# Tuning a helical minibinder against an EthD domain

The starting design is an 88-residue minibinder that rests three helices against an EthD domain-containing protein from Hypocreomycetidae.

Target: MFRVVMFVVRKPGTTPENFRNHYERVHIPLMRKLGGELFPISHSRRYIARANDVTQDGSEMYPAVTISGVPSDFSYDAITEMTFESRQSFYDFSERLAEPEIAAKVAEDCAAFLDTSRTPSIAVIGELHETKRENVNGSLGQEKTPGNRDQQ

Starting binder: DRIELLRRFIRQIKRALEAIKKLKENGGGDGEEVKEALKNLAYQLVNQLYRKFGIDPDDPDFEELAKDMDPEEFQQLMDLIAFFLIFQ

Folding the sequences together gives this model.
């Protein structure tokens, strides 16, 4: 498996909601269509939650909703992950999108919702490591329906 | 051969940039906005190639520079180029 994470920034002058709607309803379906069988095994998006107003100092429209840190620490709007069968699969997808007529369609769509004045940050990442809460009745988990005995 | 892969990817970038340029001529929409996006993409790729690898894409000898890269550095170069092919 070959995985990347990308930090995506919305087009200046657009709202977080319009950015999300375009990414989900227009861009992803287009990329699935154009990529066909070469589209990533998985393409996931997580959107930074943003407020509907400016920061108190007026310096940022739609500031990130932070728990710790300052809104400007989160200058991106989406955290995008892609998973490919291999690094070669990533190259094959990239070459498909570089075909002249496909490239023109992708560029036009990206210009509609992305900040094209900035290079997105992208990095190679590893597999997902996840720990879930254990079942109350033991480390092996029981096949019983969550019952009146235990909380989830 | 890895240099032939590099040549193919560079050729693909050039073809893609030409196709984006022609988008303005056919679209009828905000062609100036697409033209500006194309300029920014080209600038970003050139800047990243120079910053990360010391490669000037206008240097006629850039392939010779790439021949001297170790395998990990060449892989990073190819990853960067492939990324720009996706998000032009």
């Amino acid at each position: 498996m070959f995985r990347v994470v990308m930090f995506v920034v919305r087009k200046p002058g657009t709202t977080p909601e319009n950015f999300r709607n375009h990414y989900e309803r227009v861009h992803i379906p287009l990329m699935r269509k154009l990529g066909g069988e070469l589209f990533p095994i998985s393409h996931s998006r997580r959107y930074i939650a943003r407020a509907n107003d400016v920061t108190q100092d007026g310096s940022e429209m739609y500031p990130a909703v932070t728990i710790s840190g300052v809104p400007s620490d989160f200058s991106y709007d989406a955290i995008t992950e892609m998973t490919f069968e291999s690094r070669q699969s990533f190259y094959d997808f990239s070459e498909r999108l570089a075909e002249p007529e496909i490239a023109a369609k992708v560029a036009e769509d990206c210009a509609a919702f992305l900040d094209t004045s900035r290079t997105p940050s992208i990095a190679v990442i590893g597999e997902l490591h996840e720990t879930k809460r254990e079942n109350v009745n033991g480390s092996l988990g029981q096949e019983k329906t969550p019952g009146n005995r235990d909380q989830q | 051969d890895r240099i032939e892969l590099l040549r193919r990817f560079i050729r693909q970038i050039k073809r893609a940039l030409e196709a984006i340029k022609k988008l303005k001529e056919n679209g009828g929409g905000d062609g100036e906005e697409v033209k500006e996006a194309l300029k920014n993409l080209a600038y970003q790729l050139v800047n990243q190639l120079y910053r990360k690898f010391g490669i000037d894409p206008d240097d006629p000898d850039f392939e010779e520079l790439a021949k001297d890269m170790d395998p990990e550095e060449f892989q990073q170069l190819m990853d960067l180029i492939a990324f720009f092919l996706i998000f032009q």

Binder helix 4 lies along the target helix spanning R87 to A98 and reaches neighboring strands. Helix 1 meets target Y91, E95, P100 and A107, while helix 2 faces target loops at K11 and T116 to T119.

Every structure and effect described here comes from computer prediction rather than measurement. Each step makes two swaps in the parent, the best binder so far. Swapped positions are always the binder's, and target residues are marked as such.

## Surface salt bridges and aromatic packing

Problem: Step 1 combines R8Y and F87M. R8 forms a salt bridge with target E95, and F87 rests on target M6. What happens?

Solution: The pair is predicted to impair binding greatly. Y8 touches target E95 but lacks a charge to pair with it, and M87 only grazes target C110 and L114. Either loss could matter.

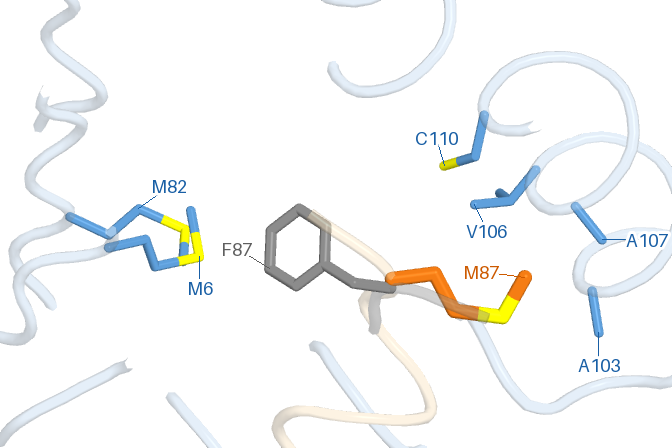
F87M near target M6 and C110, with the old side chain gray, the new one orange and target residues blue, as in all close-ups. Dashes in these pictures mark polar contacts in a single prediction; the text goes by what most predictions agree on, which may be fewer bonds.

Problem: Step 2 tries R8K, opposite target E95, and Q48N, where glutamine has no stable contact. How does it fare?

Solution: It is expected to hurt. K8 keeps the salt bridge and N48 gains a hydrogen bond to target T119, so the contacts leave this unexplained.

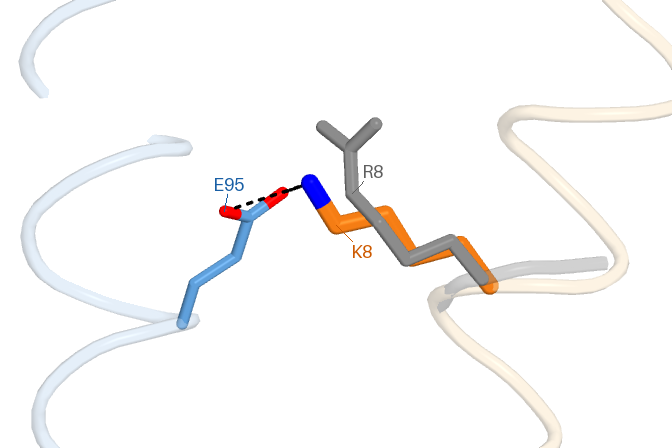
R8K beside target E95.

Problem: In step 3, E33F replaces the salt-bridge partner of target K11, and F84Y adds a hydroxyl to a ring lying on target T119. What follows?

Solution: Predicted binding is impaired. F33 packs against target K11, and Y84 hydrogen-bonds to target T119. That bond may not repay the lost charge pair.

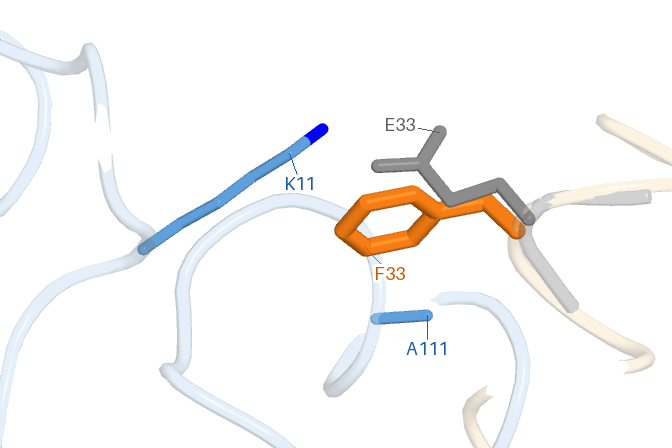
E33F with target K11 and A111.

Problem: M78 lies on target Y91, and F83 nestles among target M6, P120 and I122. What do M78R and F83H do in step 4?

Solution: They are predicted to be very harmful, and the model cannot place the binder reliably. Both put polar groups on largely nonpolar surfaces, a plausible cost.

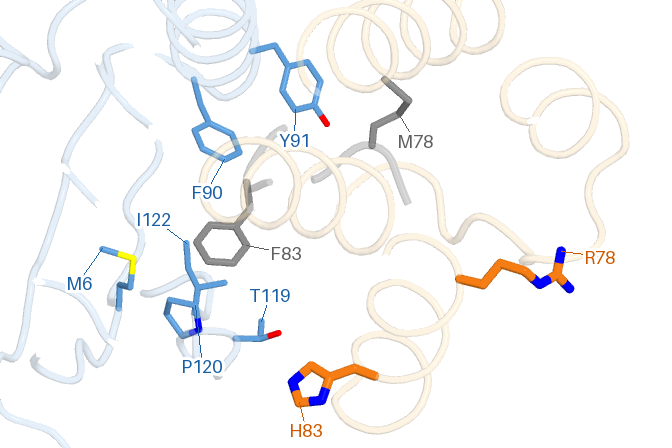
F83H and M78R laid onto the parent's pose, near target M6, Y91 and I122.

Problem: Step 5 pairs F9L, shrinking a residue that touches target Y91 and E95, with E33I, opposite target K11. What is the effect?

Solution: Expect it to hurt badly, leaving the pose uncertain. Losing an aromatic ring and a salt bridge together may be too much.

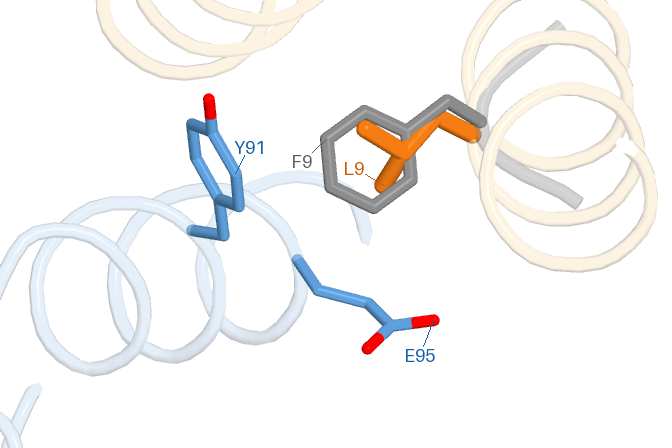
F9L beside target Y91 and E95.

Problem: Step 6 uses M78F, against target Y91, and F83L, against target M6, P120 and I122. How do these nonpolar swaps compare?

Solution: They are predicted to impair binding severely, with no dependable pose. Alongside step 4, this suggests that shape matters as well as hydrophobicity at one or both sites.

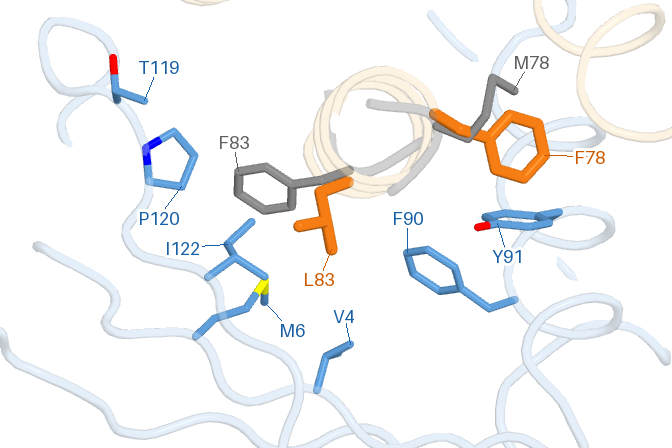
F83L and M78F among target M6, Y91, P120 and I122.

## The binder's C-terminal end and its neighbors

Problem: L85 sits on target S94 and A98, while Q88 skims target A98, A103, V106, A107 and C110. What comes of step 7, L85M with Q88H?

Solution: The pair is predicted to improve binding and becomes the parent. M85 adds target E95 to its contacts, and H88 settles on target M6. Binder A16 and F83 also reach target A98 and T119, respectively. A flexible chain and a ring may fit more snugly, though their contributions cannot be separated.

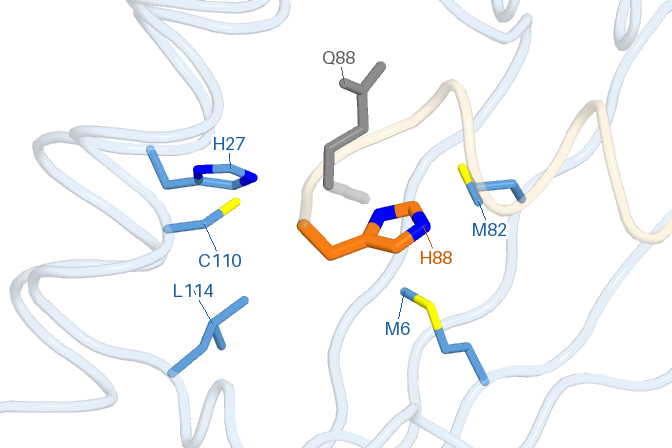
Q88H near target M6, H27 and C110, with the old binder laid onto the new pose.

Problem: Step 8 makes E33L, opposite target K11, and F84M, on target T119. Which way does it go?

Solution: The prediction is harmful. L33 moves to target A111, and M84 hardly reaches target T119. Extra packing by binder F87 and H88 apparently cannot offset the lost salt bridge and ring.

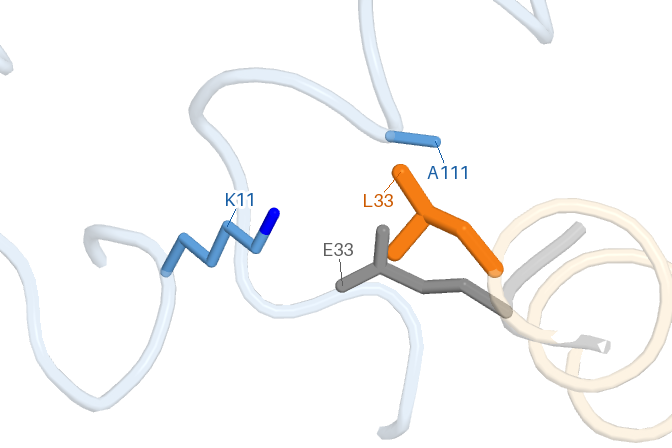
E33L with target K11 and A111.

Problem: Step 9 combines F84Y, on target T119, with H88N, on target M6. What results?

Solution: This is expected to hurt considerably. Y84 still touches target T119, but N88 leaves target M6 and merely brushes target A103, V106 and A107. The lost histidine packing is a suspect, although F84Y also featured in step 3.

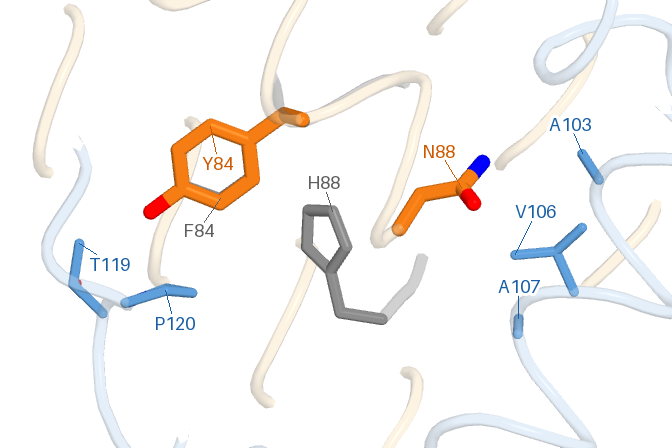
H88N and F84Y near target V106 and T119, with the old binder laid onto the new pose.

Problem: L23 touches target A104, and I86 fits among target F90, F93, S94 and L97. What do L23Y and I86L bring in step 10?

Solution: They are predicted to be harmless but no better, so the parent stays. Y23 adds a hydrogen bond to target E108, while L86 keeps only target F93 and L97. Gain and loss may cancel.

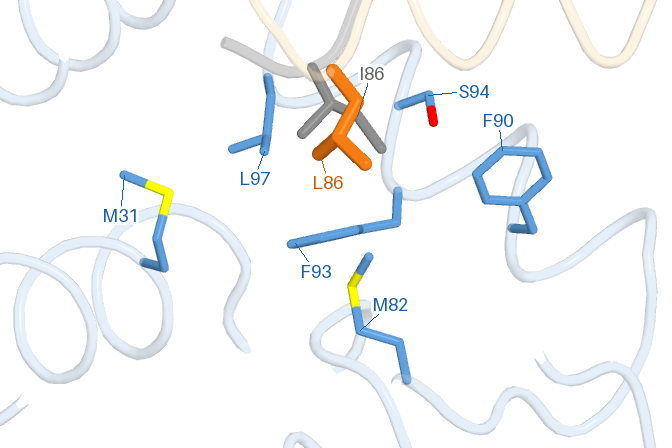
I86L among target F90, F93, S94 and L97.

## Helices 1 and 4 along the target's helices

Problem: Step 11 removes a methyl group touching target P100 with A19G, and charges a residue lacking stable contacts with Q48E. What happens?

Solution: The swaps are predicted to be helpful, and both enter the parent. G19 only grazes target P100, and E48 finds no lasting partner. Binder R15 loses its packing on target P100, but Q12 now hydrogen-bonds to target E95 and I20 reaches target A104. Helix 1 may have reseated, making the benefit indirect.

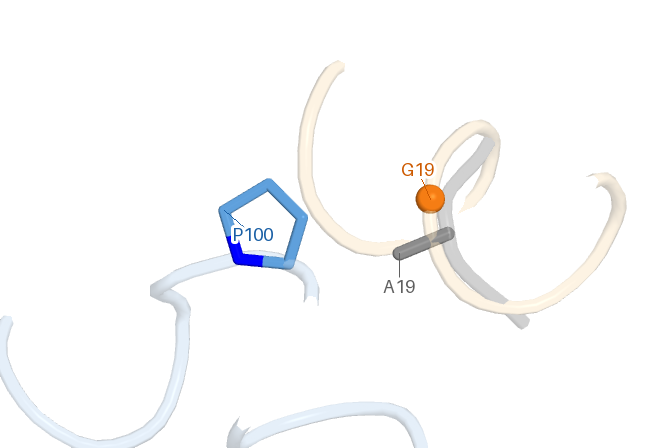
A19G beside target P100.

Problem: Step 12 introduces Q12I, at the hydrogen bond to target E95, and I20V, against target A103, A104 and A107. How does it fare?

Solution: Binding is predicted to suffer. I12 touches target E95 but cannot hydrogen-bond, and the shorter V20 loses steady contact. Binder A16 and L23 lose packing too, suggesting that helix 1 shifts despite gains elsewhere.

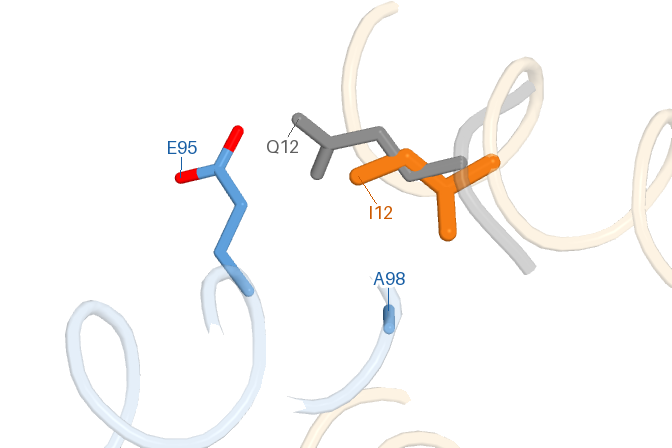
Q12I with target E95 and A98.

Problem: Step 13 again places Q12I against target E95, now with E32K at a position without stable contacts. What follows?

Solution: It too is expected to hurt. K32 stays unengaged, I12 offers only packing, and binder I20 slips off target A104. The hydrogen bond missing in both steps is the likeliest cause, though Q12I is never tested alone.

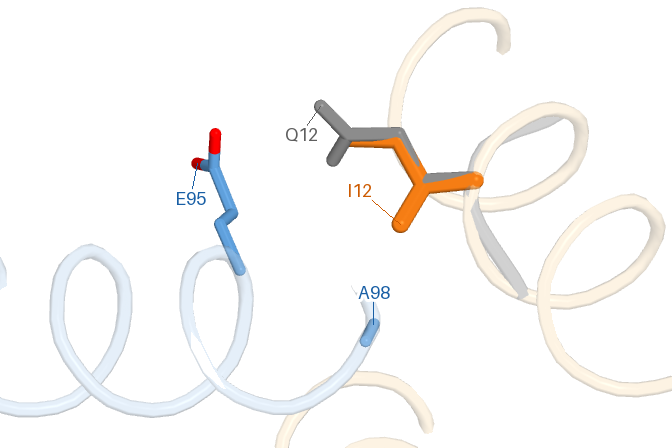
Q12I beside target E95 and A98.

Problem: I20 covers target A103, A104 and A107, and F83 covers target M6, P120 and I122. What do I20L and F83M do in step 14?

Solution: They are predicted to impair binding. L20 loses target A103, and M83 retains only target I122. Each probably fills its site less completely.

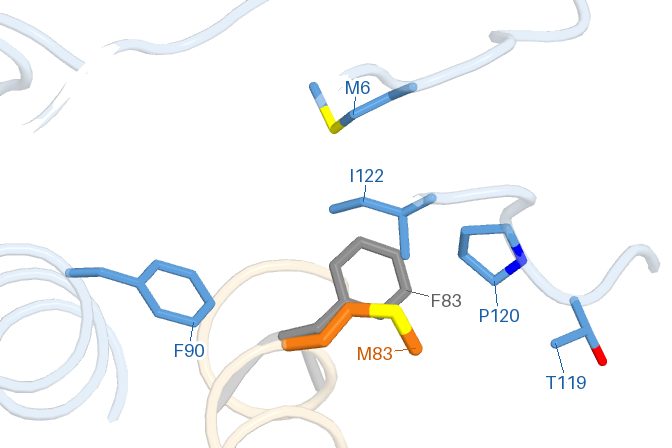
F83M among target M6, P120 and I122.

Problem: Step 15 tries M78I, on target Y91, and F84S, where the ring no longer has a steady contact. What is the effect?

Solution: The pair is predicted to be harmful. I78 still meets target Y91 and S84 has no stable partner, so the contacts give no clear reason.

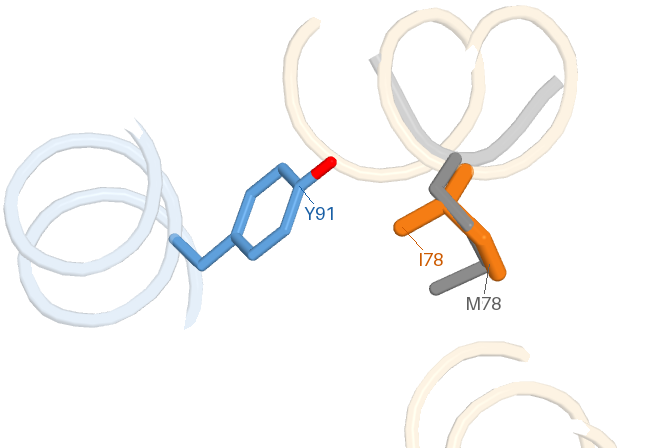
M78I against target Y91.

Problem: R15 skims target P100, while D79 forms a salt bridge with target R87 and a hydrogen bond with target Y91. What comes of R15I and D79G in step 16?

Solution: A large impairment is predicted, and the binder's placement becomes doubtful. Glycine can make neither side-chain bond and may loosen the helix, making D79G the stronger suspect.

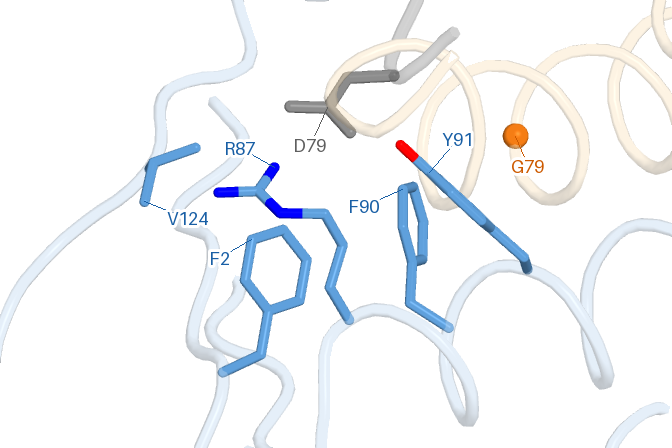
D79G laid onto the parent's pose, near target R87 and Y91.

Problem: Step 17 joins F9M, against target Y91 and E95, with R15V, near target P100. What results?

Solution: This is expected to hurt sharply. Neither new residue holds a contact, binder Q12 loses its hydrogen bond, and binder I20 and L23 lose packing. Together with step 5, this hints that the F9 ring positions helix 1.

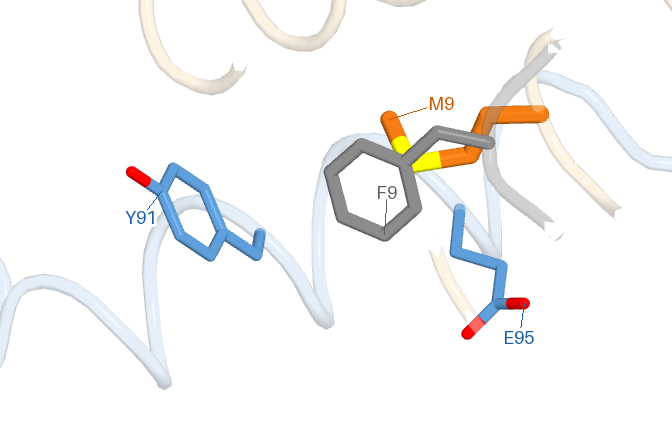
F9M with target Y91 and E95.

Problem: Step 18 makes R8I, opposite target E95, and A82G. A82 tucks against target F90 and Y91, with a backbone hydrogen bond to target S94. What happens?

Solution: The swaps are predicted to be very harmful, yielding no trustworthy pose. Isoleucine cannot form the salt bridge, and glycine may leave a gap and weaken the helix.

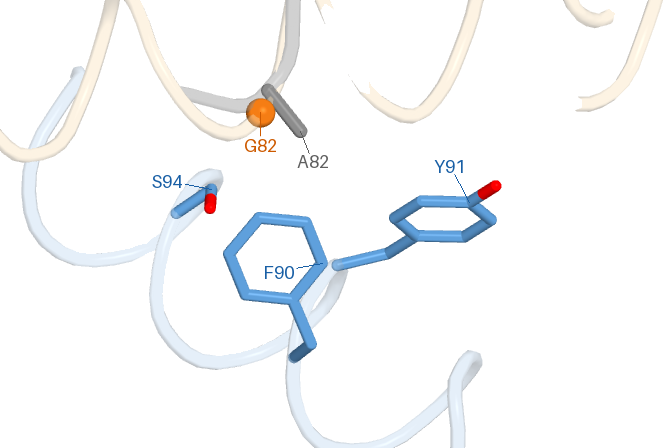
A82G near target F90, Y91 and S94.

## What this target wants

The best design comes from step 11 and carries A19G, Q48E, L85M and Q88H. Its interface is confidently modelled, and its predicted binding is much better than the start's.

Final binder: DRIELLRRFIRQIKRALEGIKKLKENGGGDGEEVKEALKNLAYQLVNELYRKFGIDPDDPDFEELAKDMDPEEFQQLMDLIAFFMIFH

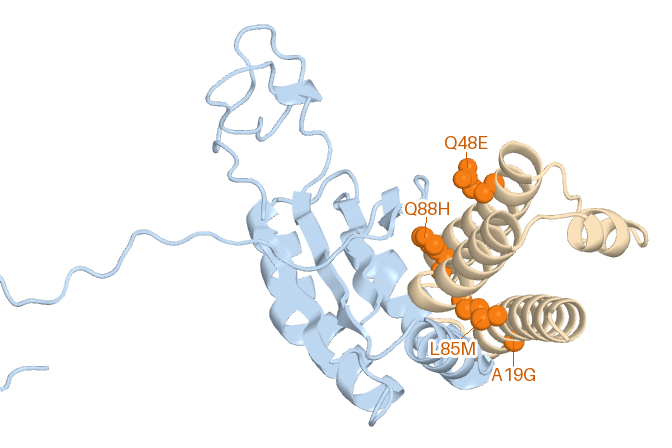
The final complex, target pale blue and binder pale orange, with side chains that differ from the start as orange spheres.

Because swaps come in pairs, advice on individual positions is inference. The predictions favor a closely fitted nonpolar core on binder helix 4: methionine at 78 and 85, a small alanine at 82, phenylalanine at 83 and 87, and isoleucine or perhaps leucine at 86. These cover the target helix from F90 to A98 and the patch around target M6. Histidine is favored at 88, although its contact with target M6 is not evident in the final model. On helix 1, the predictions favor the F9 ring against target Y91 and I20 against the target's alanines.

Around this core, they favor matched polar partners: binder R8 and Q12 for target E95, binder D79 for target R87 and Y91, and binder E33 for target K11. They argue against trading these for hydrophobic residues, replacing the core's aromatic rings, or putting glycine at 79 or 82, even though glycine at 19 is accommodated.